The target is a tetratricopeptide (TPR) repeat protein from Streptomyces echinatus, and the sequence used here may be just one domain of it. Its binding site lies across neighbouring helices, where exposed hydrophobic side chains are bordered by polar and charged ones.

Target sequence: MDHPYTLTIRASLARMQEDAAEAVEAYARMLAVQKRLLGADHPDTLTTLNNLAGVRAWAGDTAGATGAYAELVEHMVRVQGPDHPGTLATQGNLARSHREAGNLEHAISLYEQTLADCVRALGEDDPLTGAIRIDLAAVVAQREGRDEAS

The starting design was a minibinder of 92 residues: MSDLEKRLEKIRKKVKKLRKKEKKVINLPQVNRLFSKGLKVFKELIEFLEIAEEEDPSYLKDAAEILKELQEIFREIRKKQKEVQKKEAEKQ

Predicted structure:
């Protein structure tokens, strides 16, 4: 028998996921406008693409989000280079999308690569480098917790 | 005082309200309501941009700044939603 508080949380999460799906469509409209006004390669357009990928995951489309992040990383590498902070941040989001999909080993590999790139390009003390280091530690701990339970 | 200028100012005020509410959110129902309100404002901004593109592109820069702020609010909402979900999972 579910506790009333648990049912309220489930309803809130379901409503949020429905709103996130609606947001995916709204982001598609915003991107169409941005592409016409700024071009596909403009930093603001790329930022919106990154956020759209996140909203896809929020809407429950984890595979779609992962694919979108991978494609966006390849695009950003071509447009602004592999060492640009925006490119590195999106690589981190790609790693996180694999973690959310349960692909913990792949996520760890991507986080390790991204961390090395952040250290080299941005330095040890850069806030993004720190954020990636924290995310890597969290996914390693998640994997260890899963192994202990099995 | 153009119609576009009035629309943009209304949107700007709504985004300011969202930012203030975002800082006070502590539970999932509040997160959900804030996201729903933010999505309505996001759609208003899209409509504004579509009109401004044709009628007066000089407003596009200010609208882009508002868009950046609104997208930051969405990311913070998602972060808070994940934090509350994690705390609930740890209780079980």
């Amino acid at each position: 028998m579910d506790h009333p508080y648990t049912l309220t949380i489930r309803a809130s999460l379901a409503r949020m996921q429905e709103d996130a799906a609606e947001a995916v469509e709204a982001y598609a409209r915003m991107l169409a406008v941005q592409k016409r006004l700024l071009g596909a390669d403009h930093p603001d357009t790329l930022t919106t693409l990154n956020n759209l990928a996140g909203v896809r995951a929020w809407a429950g489309d984890t595979a779609g989000a992962t694919g979108a992040y991978a494609e966006l990383v390849e695009h950003m590498v071509r447009v602004q280079g592999p060492d640009h902070p925006g490119t590195l941040a999106t690589q981190g989001n790609l790693a996180r999308s694999h973690r959310e999909a349960g692909n913990l080993e792949h996520a760890i590999s991507l986080y390790e690569q991204t961390l090395a790139d952040c250290v080299r390009a941005l330095g040890e003390d850069d806030p993004l480098t720190g954020a990636i280091r924290i995310d890597l530690a969290a996914v390693v701990a998640q994997r260890e917790g899963r192994d202990e339970a099995s | 005082m153009s119609d576009l200028e009035k629309r943009l100012e209304k949107i700007r005020k709504k985004v300011k309200k969202l930012r203030k509410k975002e800082k006070k959110v502590i539970n999932l129902p509040q997160v959900n309501r804030l996201f729903s309100k933010g999505l309505k404002v996001f759609k208003e901004l899209i409509e504004f941009l579509e009109i401004a593109e044709e009628e007066d592109p000089s407003y596009l820069k200010d609208a882009a700044e508002i868009l950046k702020e609104l997208q930051e609010i969405f990311r913070e909402i998602r972060k808070k939603q994940k934090e509350v979900q994690k705390k609930e999972a740890e209780k079980q």

The binder met the target with its second and third helices. Helix 2 laid mostly nonpolar side chains along the target from I9 to L37, while helix 3 reached target D44, T48, N51, W58 and E100. All structures and binding outcomes described here were predicted by a model, not measured. Each design was built on, and compared with, the best one so far, called the template. Replacements always refer to binder positions.

The first design combined N to F at position 32 with Q to S at position 71. Binder N32, in helix 2, had rested against target R15 and M16 and hydrogen-bonded to the M16 backbone. Binder Q71, in helix 3, had hydrogen-bonded to target Y27, T48 and N51. Computed binding went down sharply, and the binder could not be placed reliably. Lost polar contacts may have contributed, but the effects of the two replacements could not be separated.

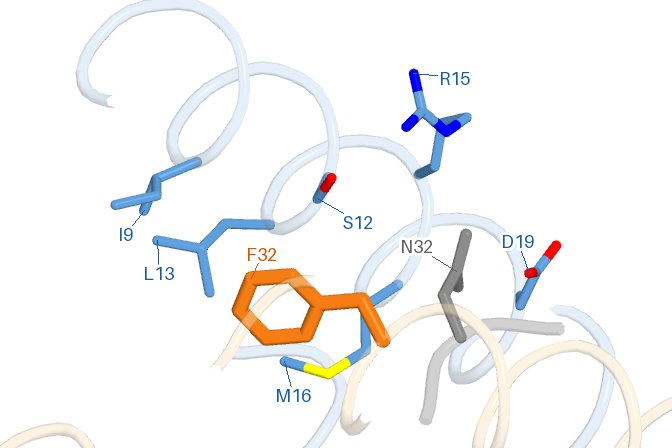
N to F at position 32 near target S12, R15 and M16, with the old side chain gray, the new one orange and target residues blue. Only one of the repeated predictions is pictured each time, with dashes for its possible hydrogen bonds; the discussion ignores those that don't recur across predictions.

Design 2 made F to A at position 42 and R to D at position 78. F42 in helix 2 had covered target A26, Y27 and M30. R78 in helix 3 had leaned on target W58, hydrogen-bonded to the G54 backbone and formed a salt bridge with E100. The modelled interaction got much weaker, with no dependable arrangement of the chains. Either the lost nonpolar surface or a negative charge near target E100 could have been responsible.

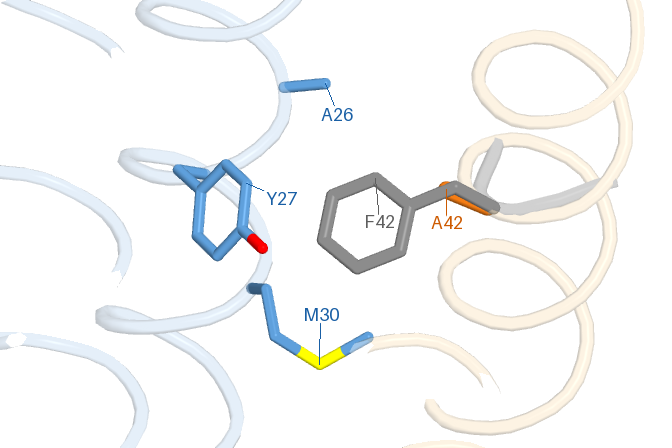
F to A at position 42, overlaid on the template's pose beside target A26, Y27 and M30.

Design 3 changed adjacent turns of helix 3, with Q to L at position 71 and R to Q at position 75. Both old residues had hydrogen-bonded to target N51, and Q71 also to target Y27 and T48. This design underperformed badly in silico, and its placement was uncertain. A leucine side chain cannot form hydrogen bonds and glutamine is shorter than arginine, so this polar patch may have been left short of partners.

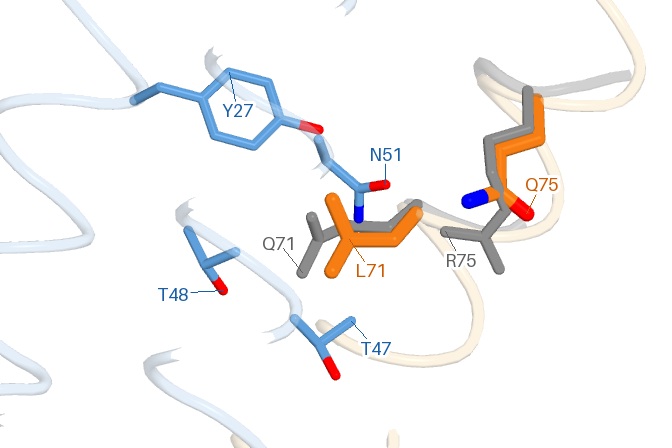
Q to L at position 71 and R to Q at position 75, overlaid on the template's pose near target Y27, T48 and N51.

Design 4 paired N to F at position 32 with A to N at position 64. N32 had contacted target R15 and M16, while A64 in helix 3 had only grazed target D44. The result was expected to be a weaker binder. The binder shifted: F32 settled against target I9, S12 and L13, binder V31 left target M16, and binder F35 left target D19 and A20. N64 hydrogen-bonded to target Q34 and D44. The disturbed packing of helix 2 probably cost more than the new contacts returned.

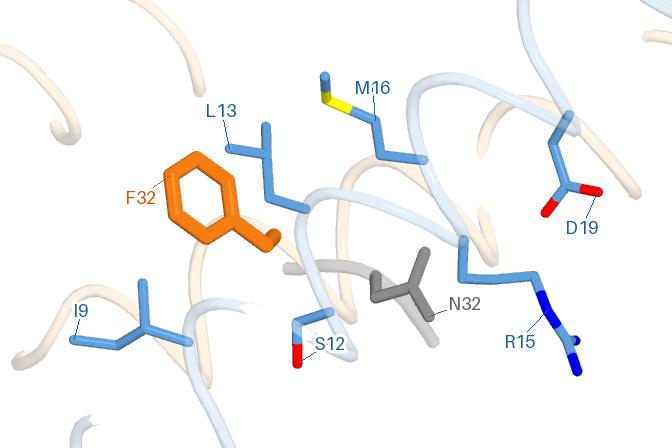
N to F at position 32, with target I9, S12, L13 and M16.

In design 5, E to K at position 53 accompanied R to E at position 78. E53 in helix 2 had touched target L37 and formed a salt bridge with R36, and binder R78 had engaged target G54, W58 and E100. The pair was expected to reduce affinity greatly, and no trustworthy pose emerged. Each reversal would turn an attraction into a repulsion, so either might explain the loss.

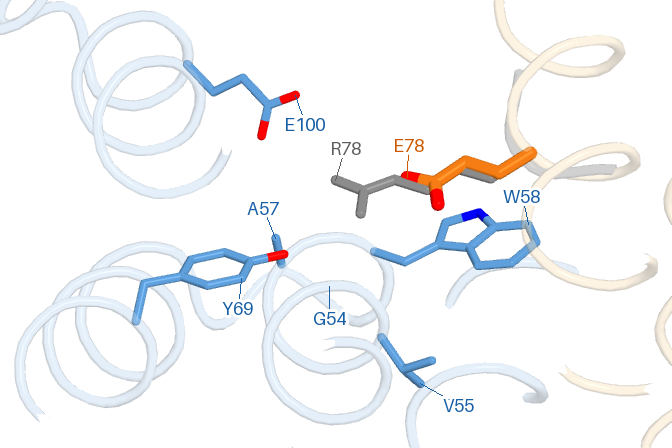
R to E at position 78, overlaid on the template's pose near target G54, W58 and E100.

Design 6 carried only Q to S at position 71, where glutamine had bonded to target Y27, T48 and N51. Computed binding fell steeply, leaving no reliable contacts to inspect. Serine is polar but shorter, which suggests that the starting design, at least, relied on the reach of glutamine.

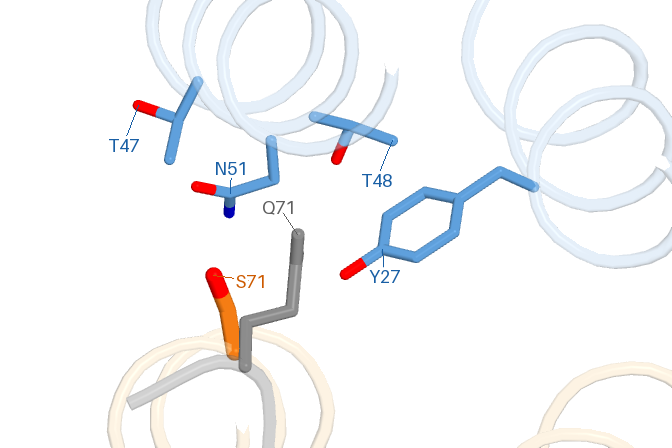
Q to S at position 71, overlaid on the template's pose beside target Y27, T48 and N51.

Design 7 made L to F at position 39, in helix 2, where leucine had nestled against target E22 and A23. It was expected to be a far weaker binder and had no well-defined pose. The helices approach closely here, and a rigid aromatic ring may not have fitted between them.

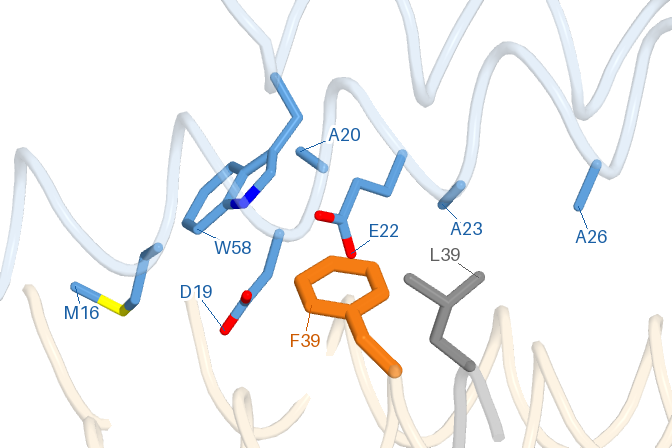
L to F at position 39, with target D19, E22 and A23.

Design 8 tried R to Q at position 78, replacing the arginine that had contacted target G54, W58 and E100. The modelled interaction got far weaker, and the binder's location became unclear. Glutamine is shorter and uncharged, so a plausible reading is that this template needed the salt bridge.

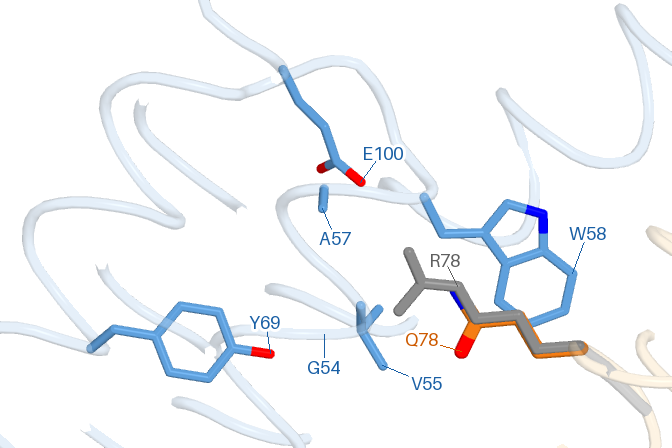
R to Q at position 78, with target G54, W58 and E100.

Design 9 isolated N to F at position 32, removing the amide that had lain by target R15 and bonded to the M16 backbone. It underperformed heavily in silico, without a credible pose. A large nonpolar ring seemed a poor substitute for a small polar group. The milder loss in design 4 suggested that N64 had partly compensated there.

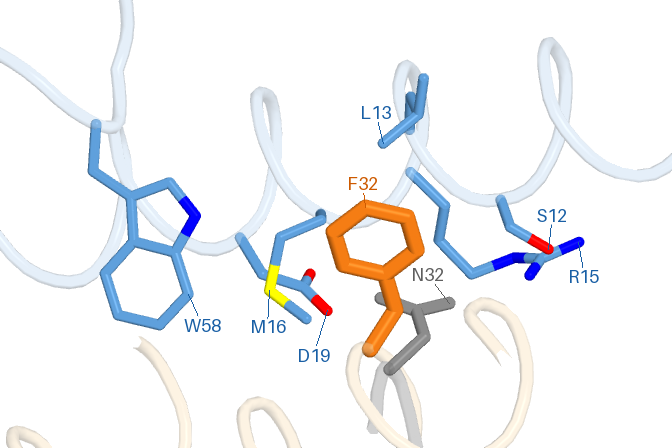
N to F at position 32, overlaid on the template's pose near target S12, R15 and M16.

Design 10 made I to V at position 46, in helix 2, where isoleucine had touched target A26, R29 and M30. Computed binding went down by a wide margin, and the complex could not be modelled with confidence. Valine is only one carbon smaller, so the starting interface may have had little packing to spare.

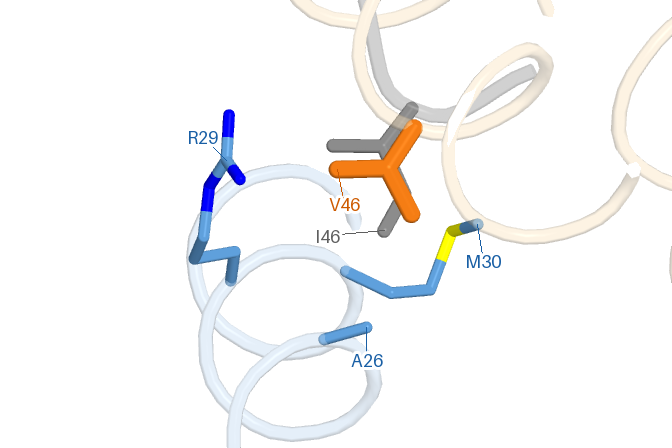
I to V at position 46, with target A26, R29 and M30.

Design 11, still built on the starting sequence, carried A to N at position 64 alone. Alanine had scarcely reached target D44. The replacement was expected to enhance affinity, and this design became the template. N64 hydrogen-bonded to target Q34 and D44, and binder K68 now also lay against that aspartate. An amide can both donate and accept hydrogen bonds, which probably suited this pair. The gain apparently outweighed a lost bond from binder Q71 to target Y27 and the approach of binder E65 to the similarly charged target D44.

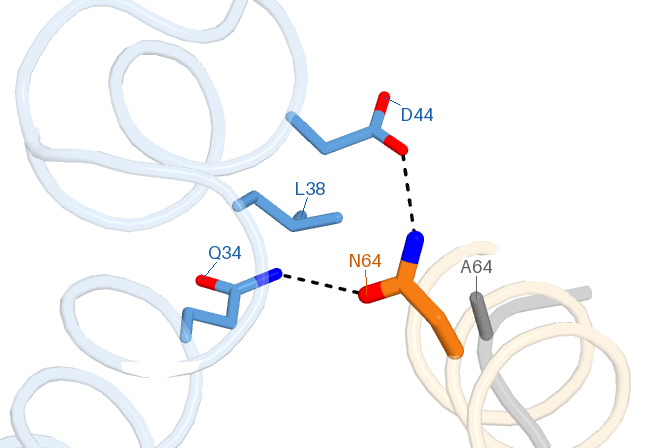
A to N at position 64, with target Q34, L38 and D44.

Design 12 applied L to F at position 39 to the new template, where leucine still met target E22 and A23. The modelled interaction got much weaker, again with no reliable placement. The added hydrogen bonds at position 64 evidently could not offset the presumed crowding.

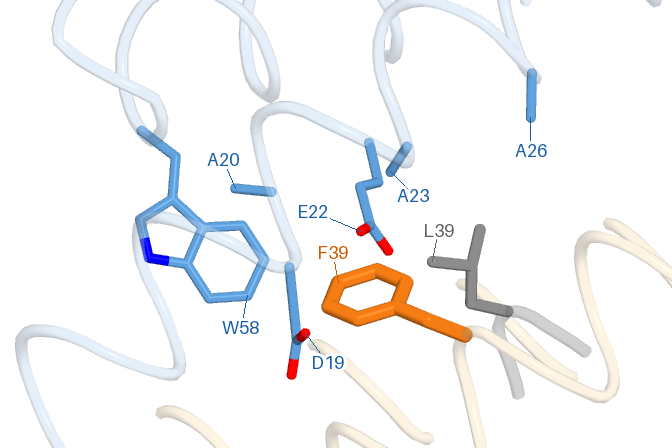
L to F at position 39, with target A20, E22, A23 and A26.

Design 13 joined E to V at position 53 with Q to S at position 71. E53 had formed a salt bridge with target R36, and binder Q71 had touched target Y27 and bonded to T48 and N51. This design outperformed the template in silico, so both replacements were carried forward alongside N64. V53 lay against target V33 and L37, a natural setting for a nonpolar side chain. S71 hydrogen-bonded to target Y27 and N51, and binder N32 gained a bond to target S12. The same serine had sharply lowered computed binding in design 6, so its effect appeared to depend on support from N64, V53 or both. Neither new replacement could be credited alone.

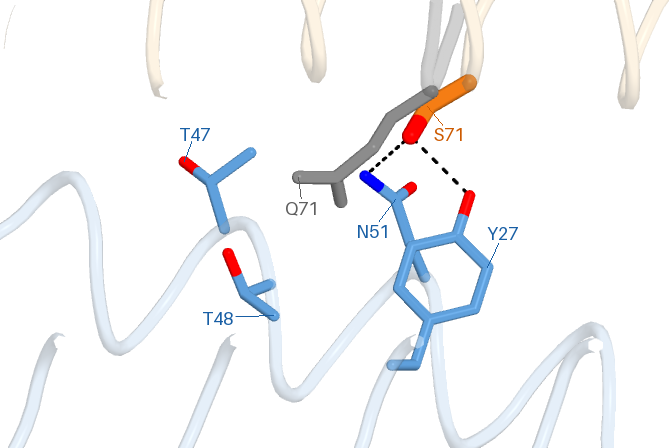
Q to S at position 71, with target Y27, T48 and N51.

Design 14 made N to T at position 32 and N to Y at position 64. N32 had bonded to target S12 and touched M16, while binder N64 had bonded to target Q34 and D44. Computed binding dropped sharply. T32 stayed against target S12, R15 and M16 and bonded to the S12 backbone. Y64 rested on target L38 without the former hydrogen bonds, and binder L60 lost contact with target Q34 and L38. The tyrosine looked the likelier cause, although it was never tested alone.

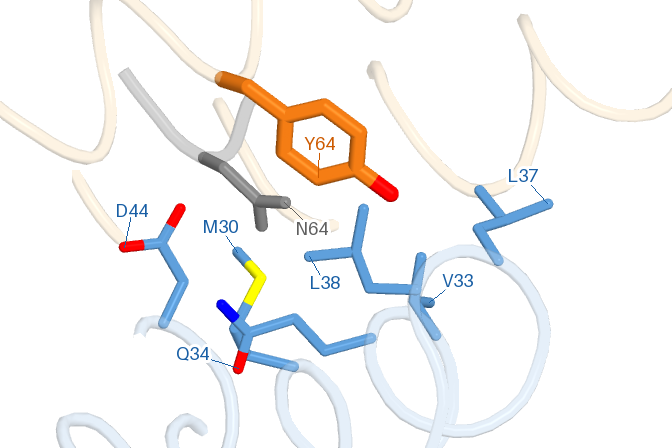
N to Y at position 64, with target Q34, L38 and D44.

Design 15 returned to R to Q at position 78. In this template the arginine had touched target W58 and bonded to the G54 backbone. Computed binding stayed about level, and the template was kept. Q78 lost the backbone bond but remained against target W58, and binder E88 picked up target Y5. Unlike in design 8, there was no salt bridge to target E100 to lose, and the rest of the interface may have offered more support.

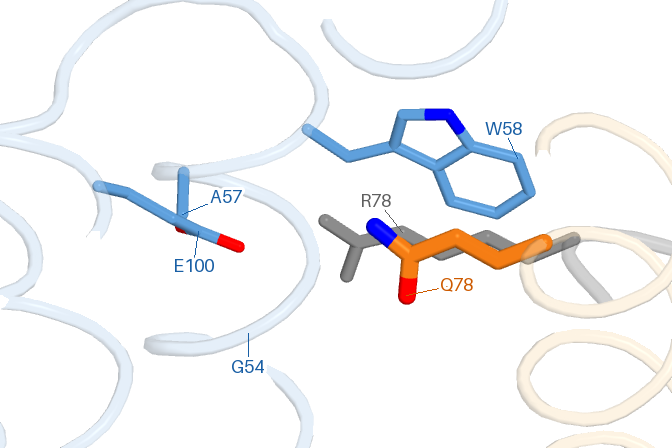
R to Q at position 78, with target G54, A57, W58 and E100.

Design 16 made L to N at position 67, in helix 3, where leucine had lain against target Y27 and M30. Predicted affinity was essentially unchanged, and the replacement was not adopted. N67 still touched target M30 and added a hydrogen bond to T48. At this border between nonpolar and polar surface, one kind of contact may have paid for the other.

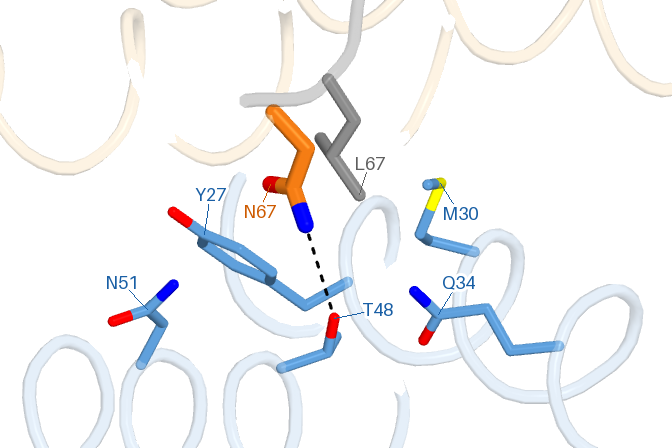
L to N at position 67, with target Y27, M30 and T48.

Design 17 combined G to A at position 38 with L to F at position 39, both in helix 2. Glycine had made no lasting target contact, whereas leucine had met target D19, E22 and A23. This was expected to be a weaker binder. A38 likewise made no stable contact, and F39 kept only target E22 and A23. Binder K43 no longer lay against target E22, and binder R75 lost its bond to target N51. Given designs 7 and 12, the ring was the more probable cause, perhaps by nudging the helices out of position.

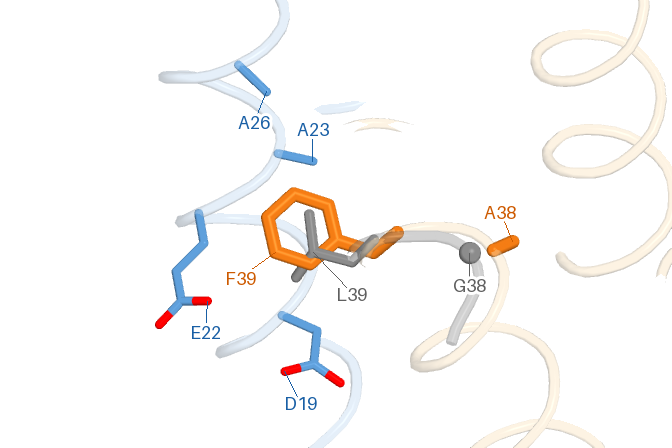
L to F at position 39 and G to A at position 38, with target D19, E22 and A23.

Design 18 made I to V at position 46 and F to Y at position 74. I46 had touched target R29 and M30, and binder F74, in helix 3, had touched target Y27. The design roughly matched the template in silico and did not displace it. V46 met target A26 and R29, while binder Y74 only brushed target Y27 and W58. This template may have tolerated valine better than the starting design had, though compensation by the tyrosine could not be excluded.

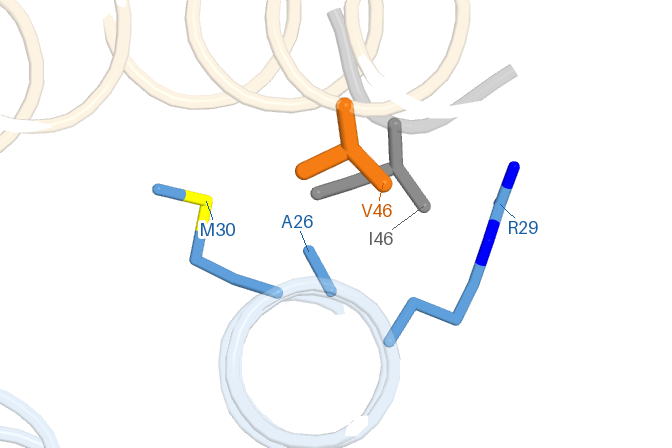
I to V at position 46, beside target A26, R29 and M30.

The best overall was design 13, which was expected to be a far stronger binder than the starting design. It carried E to V at position 53, A to N at position 64 and Q to S at position 71, and its interface was predicted with confidence.

Final sequence: MSDLEKRLEKIRKKVKKLRKKEKKVINLPQVNRLFSKGLKVFKELIEFLEIAVEEDPSYLKDANEILKELSEIFREIRKKQKEVQKKEAEKQ

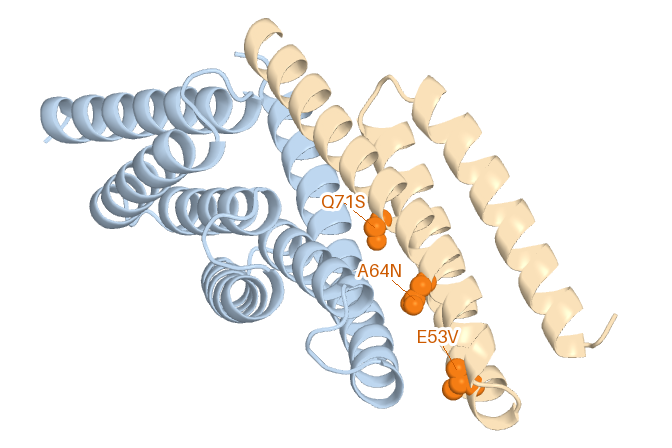
The whole final complex, with the target pale blue, the binder pale orange and the side chains that differ from the start as orange spheres.

For this target, the predictions favored a largely nonpolar face on helix 2. Binder F35, L39, F42, I46, L49 and V53 followed the target from D19 to L37, flanked by salt bridges from binder K43, E50 and E54 to target E22, R29 and R36. On helix 3 they favored hydrogen-bonding side chains. The clearest case was asparagine at position 64, facing target Q34 and D44, the only replacement that raised computed binding on its own. Binder S71 and R75 served the polar patch around target N51, while binder I77, R78 and Q81 gathered around target W58.

The predictions favored a small polar residue at position 32 and leucine at position 39, and argued against aromatic rings at both, and probably at position 64. Designs with an acid at position 78 also fared poorly, though each had a second replacement. Position 67 accepted leucine or asparagine. Shorter side chains at positions 46, 71 and 78 were costly in the starting design but tolerated in later settings, so the predictions favored trimming them only when the interface was well supported elsewhere.